# Mutating a nanobody against a HicB-like antitoxin

The target was the HicB-like antitoxin of toxin-antitoxin system domain-containing protein from Terriglobia.

Target sequence: MEHYQALFEPDRKAGGYVVTFPDFGYGVTQGETDEEAMDMAQDLLMLTIGDYIREGKQLPAPSRRRRAKFRCVLLPALQSAKVDLYTAFLAAGLKKAEFARRIGIPKTHIERLFSLRHHSRLDQIEAALRVLGKRLHVEVRPAA

Starting nanobody, numbered sequentially along the chain: EVQLVESGGGLVQAGGSLRLSCVASGIDIDLSLQAWYRQPPGNERDWVATIYRERTKYADSVKGRFTVSRDNAKNTLYLQMNSLEPEDTATYYCWDLRDQIWGQGTLVTVSS

The predicted pose of the binder on its target:
Amino acid sequence: MEHYQALFEPDRKAGGYVVTFPDFGYGVTQGETDEEAMDMAQDLLMLTIGDYIREGKQLPAPSRRRRAKFRCVLLPALQSAKVDLYTAFLAAGLKKAEFARRIGIPKTHIERLFSLRHHSRLDQIEAALRVLGKRLHVEVRPAA
Amino acid sequence: EVQLVESGGGLVQAGGSLRLSCVASGIDIDLSLQAWYRQPPGNERDWVATIYRERTKYADSVKGRFTVSRDNAKNTLYLQMNSLEPEDTATYYCWDLRDQIWGQGTLVTVSS
């Protein structure tokens, strides 16, 4: 999954940060510490992307910003894989019903695969990607 | 059904005050972050203020003049706007983070 950057604007008077995502054009959150602000940013990103998926919309392209107050915000691995599945599904041009048929699952289960709130099994995501001619590549990196 | 409904907009003279309300239904505002946005005529929608629990943050353009608050018993978000300027003329919207929903907006016009 390509990463989105958030703007972490310091609140000089109250401390902490106001956090926004320029690539989406709306949505705001806040945090009193670096850690809380990042946690809240991840929640905002997940909810915003979830809204796009529910509406069947194409995600905006992530921009690249080099200033220090812009930080990459990562989704957890499961949610990142589901976003990649959704992106591959949109690119394939299939209807959800046809996609469900090709996987061999009920249509209601396709909604679960796209839901960032539903805890899908990795093998289910892999099976869906295989129908789209795709495979997951998993890489482990140092935390920081 | 989840809804946000703004009210309290109107015509006010420069230097005046106005209090906007945003009544929420179908959600509990105490469980989420809310924001006020405004859209000046012919411009993009701009962030004004956020509230999460008891913590508030403000855009530089409104600090010291605007106060956001909420009444959890009435499930209502407020924006107290003091020392209004013509540049504050806009349609004001409330927004909820958890459900990603907007109100319909309420128009504020500040005359000189």
């Amino acid at each position: 999954m390509e990463h989105y950057q958030a703007l972490f604007e310091p609140d000089r008077k109250a401390g902490g940060y106001v956090v926004t995502f320029p690539d989406f054009g709306y949505g705001v959150t806040q945090g009193e510490t670096d850690e809380e602000a990042m946690d809240m940013a991840q929640d905002l990103l997940m909810l915003t992307i979830g809204d796009y998926i529910r509406e069947g919309k194409q995600l905006p392209a992530p921009s690249r910003r080099r200033r220090a107050k812009f930080r990459c915000v990562l989704l957890p691995a499961l949610q990142s894989a589901k976003v990649d599945l959704y992106t591959a599904f949109l690119a394939a041009g299939l209807k959800k019903a046809e996609f469900a048929r090709r996987i061999g699952i009920p249509k209601t289960h396709i909604e679960r695969l796209f839901s960032l709130r539903h805890h899908s099994r990795l093998d289910q995501i892999e099976a869906a990607l295989r129908v789209l001619g795709k495979r997951l590549h998993v890489e482990v990196r140092p935390a920081a | 059904e989840v809804q946000l409904v703004e009210s309290g907009g109107g015509l006010v003279q420069a230097g005046g005050s106005l209090r906007l309300s945003c009544v929420a239904s179908g959600i509990d505002i105490d469980l989420s972050l809310q924001a006020w946005y405004r859209q000046p005529p012919g411009n993009e929608r701009d962030w004004v203020a956020t509230i999460y629990r008891e913590r508030t943050k403000y855009a530089d353009s409104v600090k010291g003049r605007f106060t956001v608050s909420r009444d959890n018993a009435k499930n209502t978000l407020y924006l107290q706007m003091n020392s209004l300027e013509p540049e504050d003329t806009a349609t004001y919207y409330c927004w909820d983070l958890r459900d990603q929903i907007w109100g319909q907006g309420t128009l504020v016009t500040v005359s000189s």

All the structures and effects described here came from computation, and none was measured in the laboratory.

## Step 1: K57Q

The first mutation was K57Q, in the nanobody's CDR2, and predicted affinity decreased sharply. The lysine had formed salt bridges with the target's D11 and E32, hydrogen-bonded to its G15 backbone, and lain against its Y17, V18 and Q30. The glutamine variant could not be placed reliably, so we could only infer that a smaller, neutral amide filled this site poorly. The starting design remained our reference, the best design so far.

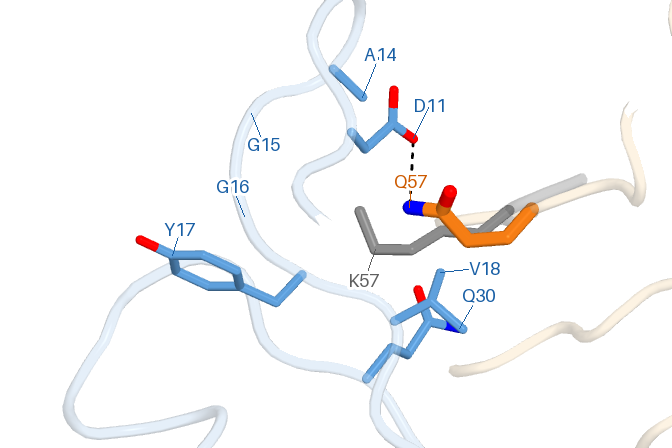
K57Q, with the old side chain in gray, the new one in orange, and target residues including D11, G15, Y17 and Q30 in blue. Throughout, dashed lines are the polar contacts of just the one model drawn; the text counts only contacts that most of the models share.

## Step 2: Y52F

With Y52F, also in CDR2, computed binding went far down. The tyrosine had rested against target Q30 and M40, while phenylalanine gave no trustworthy model of the complex. Only a hydroxyl had been removed, and no hydrogen bond to the target had been seen for it, so the contacts left the size of the loss unexplained.

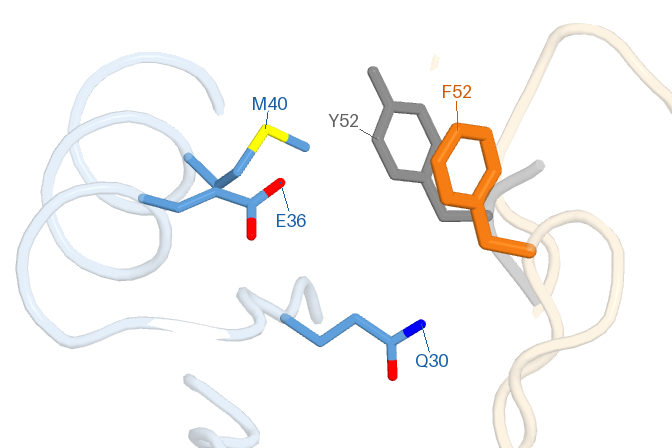
Y52F beside target Q30, E36 and M40.

## Step 3: L97A

Over in CDR3, L97A increased predicted affinity. The leucine had pressed against target T29 and L44, whereas alanine only grazed L44 and L47. Elsewhere, the binder's K57 stopped packing against target D11. How could less contact have helped? Perhaps the leucine had crowded this spot, and a small side chain let the surrounding interface settle. The design with A97 became the reference.

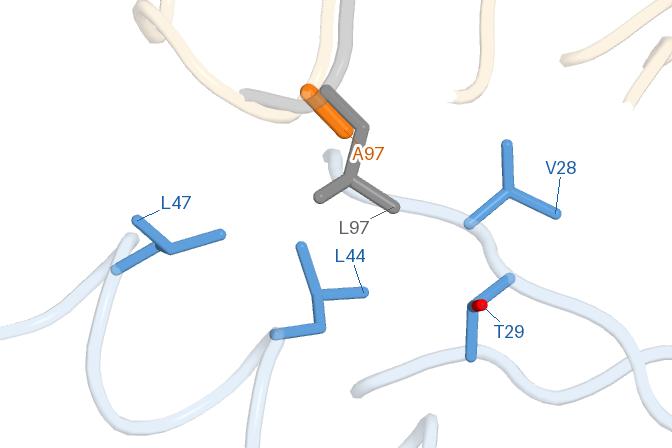
L97A among target V28, T29, L44 and L47.

## Step 4: A35P

Next came A35P in CDR1, which sent computed binding steeply down. The alanine had made only glancing contact with target V28, yet with proline no dependable binding arrangement emerged. Proline's rigid ring and missing amide hydrogen may have disturbed the nanobody's own backbone. The reference kept its alanine.

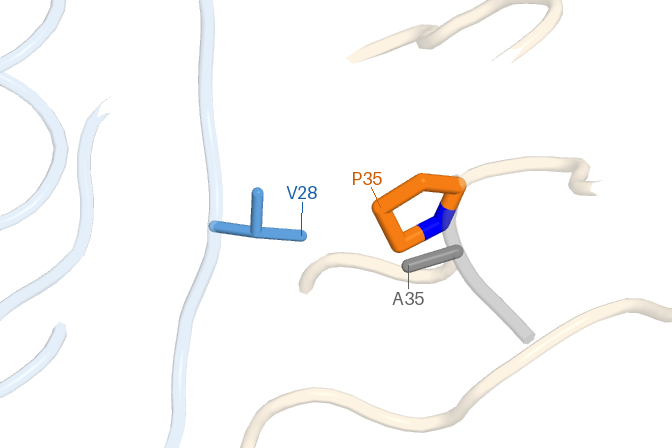
A35P next to target V28.

## Step 5: T50I

Back in CDR2, computed binding went up with T50I. The threonine had touched target V28 and hydrogen-bonded to Q30. Isoleucine gave up that bond and lay against both V18 and V28, while the binder's R55 also lost its backbone hydrogen bond to target Q30. Covering the two strand valines with a nonpolar side chain was apparently worth more than those polar contacts. I50 joined A97 in the reference.

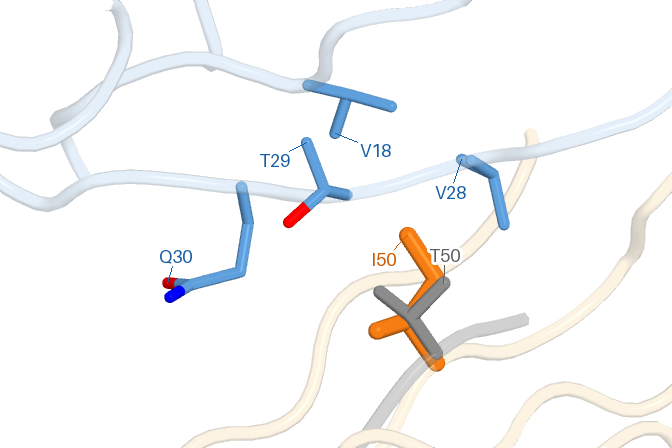
T50I facing target V18, V28, T29 and Q30.

## Step 6: W95V

The CDR3 mutation W95V brought a large decrease in predicted affinity. Tryptophan had spanned the target's loop residues Y26 and G27 and its helical L44, whereas valine held no lasting contact. A new hydrogen bond from the binder's Y37 to the backbone of target V28 did not make up the difference. Valine was probably too short to replace the broad ring, and W95 stayed.

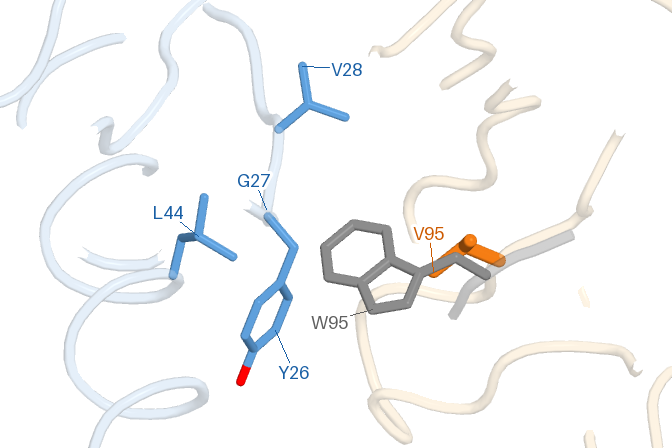
W95V with target Y26, G27, V28 and L44.

## Step 7: I50L

I50L left computed binding essentially unchanged. Isoleucine had covered target V18 and V28, and leucine, branched at a different carbon, met V28 and Q30 instead. This suggested that nonpolar bulk over V28 counted for more than exact shape. With nothing gained, the reference retained I50.

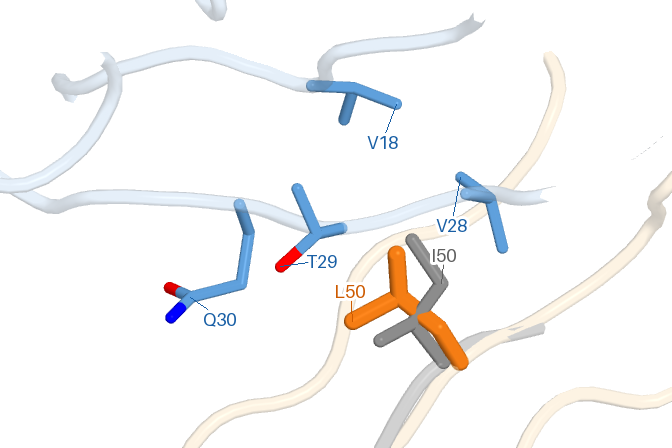
I50L alongside target V18, V28, T29 and Q30.

## Step 8: D99E

Predicted affinity held steady with D99E in CDR3. Neither aspartate nor the longer glutamate made persistent contact with the target, and the charge stayed the same. The salt bridge between the binder's K63 and target D11 disappeared, at no evident net cost. The mutation was not carried forward.

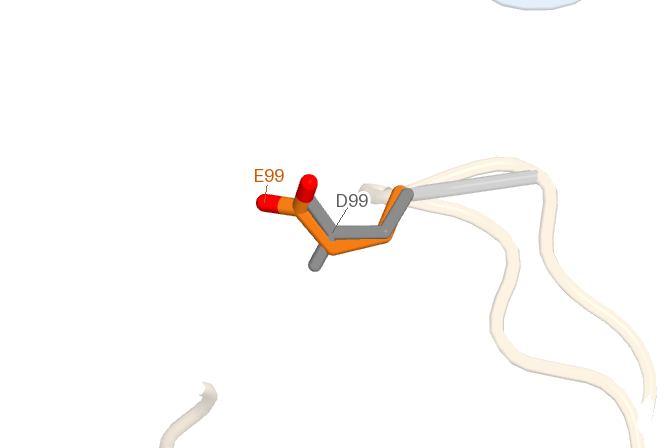
D99E, with no target residue near enough to be drawn.

## Step 9: A97S

A97S made no appreciable difference to computed binding. Serine brushed target L44 and L47 just as alanine had, and the binder's Q100 picked up a hydrogen bond to target T48. That fitted the idea that smallness was what suited position 97, with or without a hydroxyl. Alanine remained in the reference.

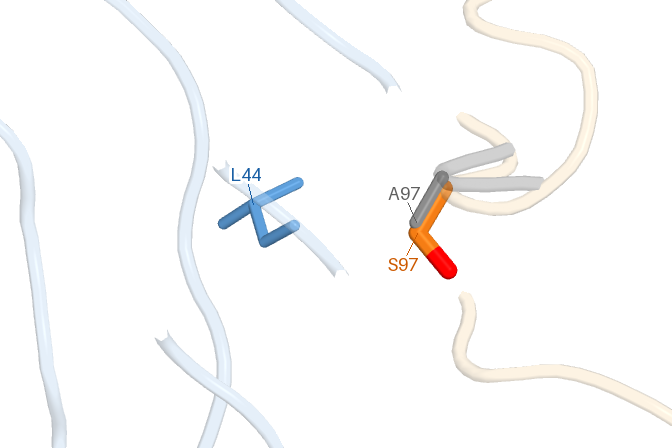
A97S near target L44.

## Step 10: R98S

One residue further along CDR3, R98S decreased predicted affinity. Arginine had only skimmed target L47, and serine did the same, so the contacts offered no explanation. The arginine's charge or length may have mattered indirectly, perhaps by shaping the loop. R98 was kept.

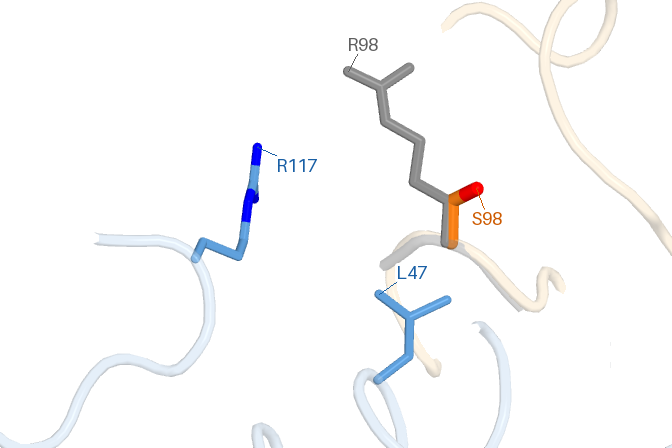
R98S with target L47 and R117.

## Step 11: L33Y

In CDR1, L33Y left predicted affinity about where it was. Leucine had leaned on target T29. Tyrosine kept that contact, added a hydrogen bond to it and reached target M40, while the binder's I50 also came against T29. Here we saw that a richer set of contacts did not have to mean a better design, and the reference kept L33.

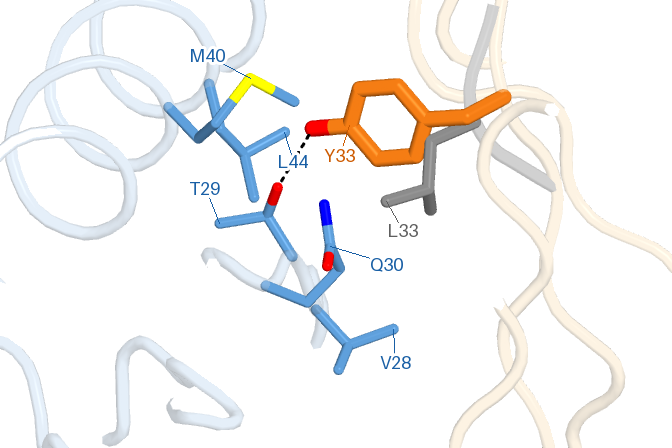
L33Y among target V28, T29, Q30, M40 and L44.

## Step 12: A35G

Computed binding went down a long way with A35G. Alanine's light touch on target V28 vanished with its methyl group. Meanwhile, the binder's I50 gained contact with target T29, and its K57 lost contact with target Y17. Glycine may have left a small cavity or loosened the backbone beneath the binding surface. It was not adopted.

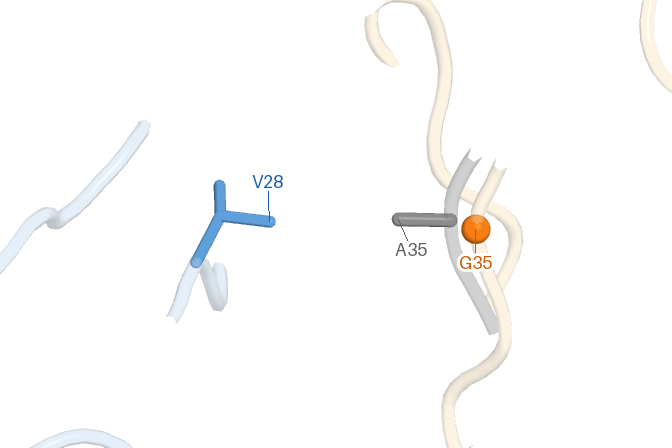
A35G beside target V28.

## Step 13: R98D

Reversing a charge with R98D took computed binding down. Aspartate made the same marginal contact with target L47 as arginine, so again the contacts gave no reason. Since neutral serine had also done worse, losing arginine seemed a likelier cause than gaining an acid. The reference did not change.

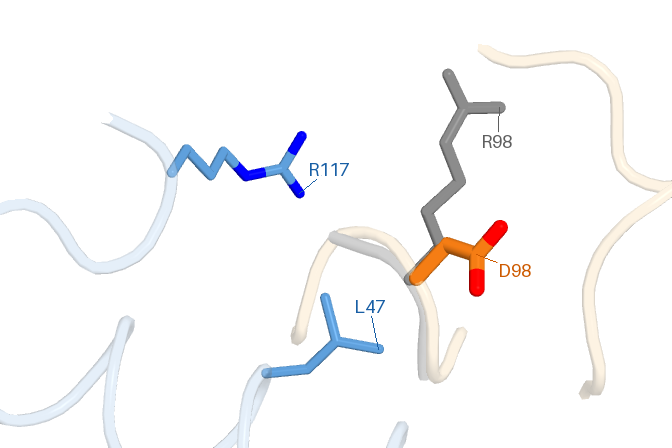
R98D shown with target L47 and R117.

## Step 14: K57Y

With K57Y, predicted affinity stayed level. In the reference, lysine had a salt bridge to target D11, a hydrogen bond to the G15 backbone, and contacts with Y17, V18 and Q30. Tyrosine instead lay against target D11, A14, V18 and Q30, and hydrogen-bonded to Q30.

So a positive charge was not indispensable here. The ring plausibly compensated with packing that glutamine could not offer, although glutamine had been tried in an earlier design. The reference retained K57.

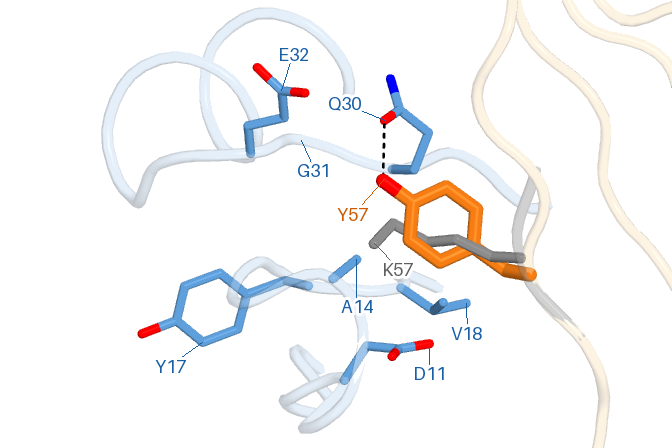
K57Y amid target residues including D11, A14, Y17, V18 and Q30.

## Step 15: R98A

Predicted affinity decreased with R98A. Alanine, like arginine, made only faint contact with target L47. Polar, acidic and nonpolar replacements had now all fallen short, which pointed to some role for arginine that the contacts did not reveal. R98 stayed in place.

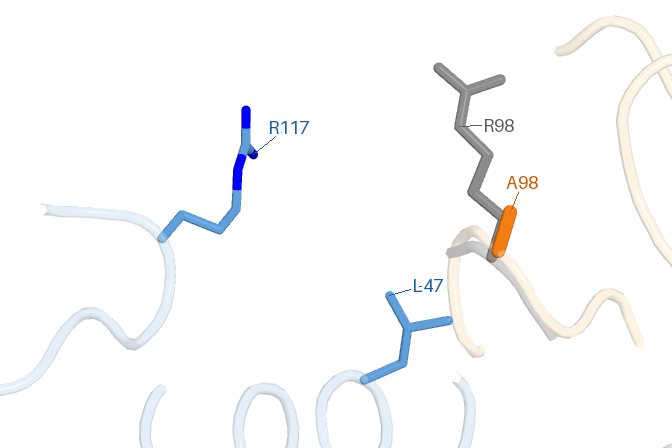
R98A together with target L47 and R117.

## Step 16: A35L

A35L drove computed binding sharply down. Where alanine had just reached target V28, leucine yielded no reliable placement of the nanobody, and it was set aside. Taken with proline and glycine, this suggested a tight site with room for a methyl group and little tolerance for backbone changes.

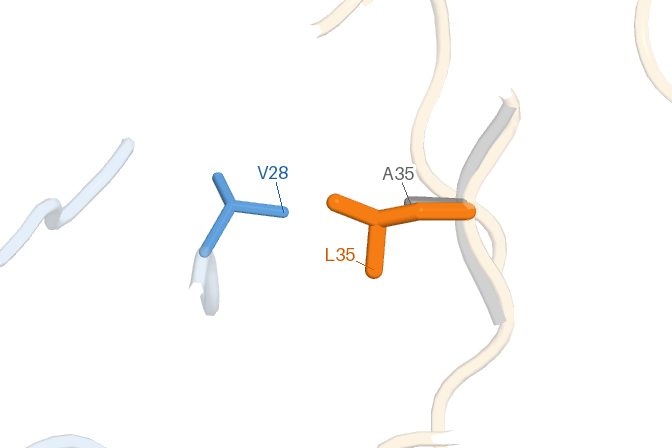
A35L near target V28, with the variant laid onto the earlier design's pose.

## The resulting design

The best design overall carried T50I and L97A. Its predicted affinity was far higher than that of the starting nanobody, and its interface was modelled with confidence.

Final sequence: EVQLVESGGGLVQAGGSLRLSCVASGIDIDLSLQAWYRQPPGNERDWVAIIYRERTKYADSVKGRFTVSRDNAKNTLYLQMNSLEPEDTATYYCWDARDQIWGQGTLVTVSS

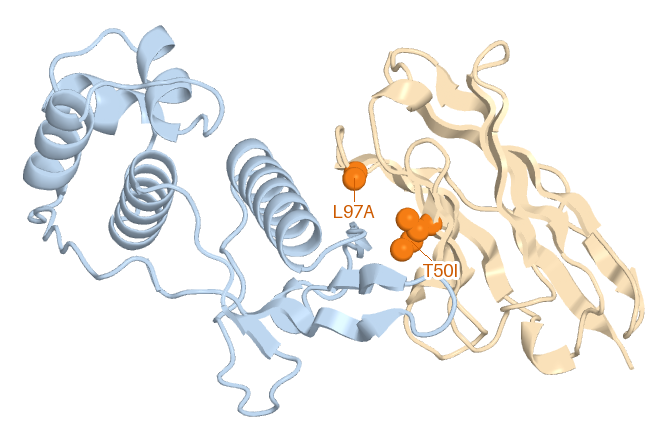
The whole final complex, with the target in pale blue, the binder in pale orange, and the side chains from T50I and L97A as orange spheres.

## What this target wanted from a binder

The predictions favored nonpolar cover for the target's V18 and V28. The binder's W47 and I50 supplied it, with leucine about as good at position 50, while its Y37 met target V28 and hydrogen-bonded to the G27 backbone. They also favored the large ring of binder W95 across target Y26, G27 and L44, and tyrosine over phenylalanine at binder position 52, beside target M40.

Around the target's acidic residues, the final model paired binder K57 and K63 with D11, and binder R55 with E36. Tyrosine served about as well as lysine at position 57. Elsewhere on the binder, the predictions preferred alanine at 35, alanine or serine at 97 and arginine at 98, and they tolerated tyrosine at 33 and glutamate at 99.

The choices to avoid, by these calculations, were glutamine at 57, phenylalanine at 52, valine at 95, leucine at 97, and every replacement tried at 35 and 98. Those two positions hardly touched the target, yet changing either lowered computed binding.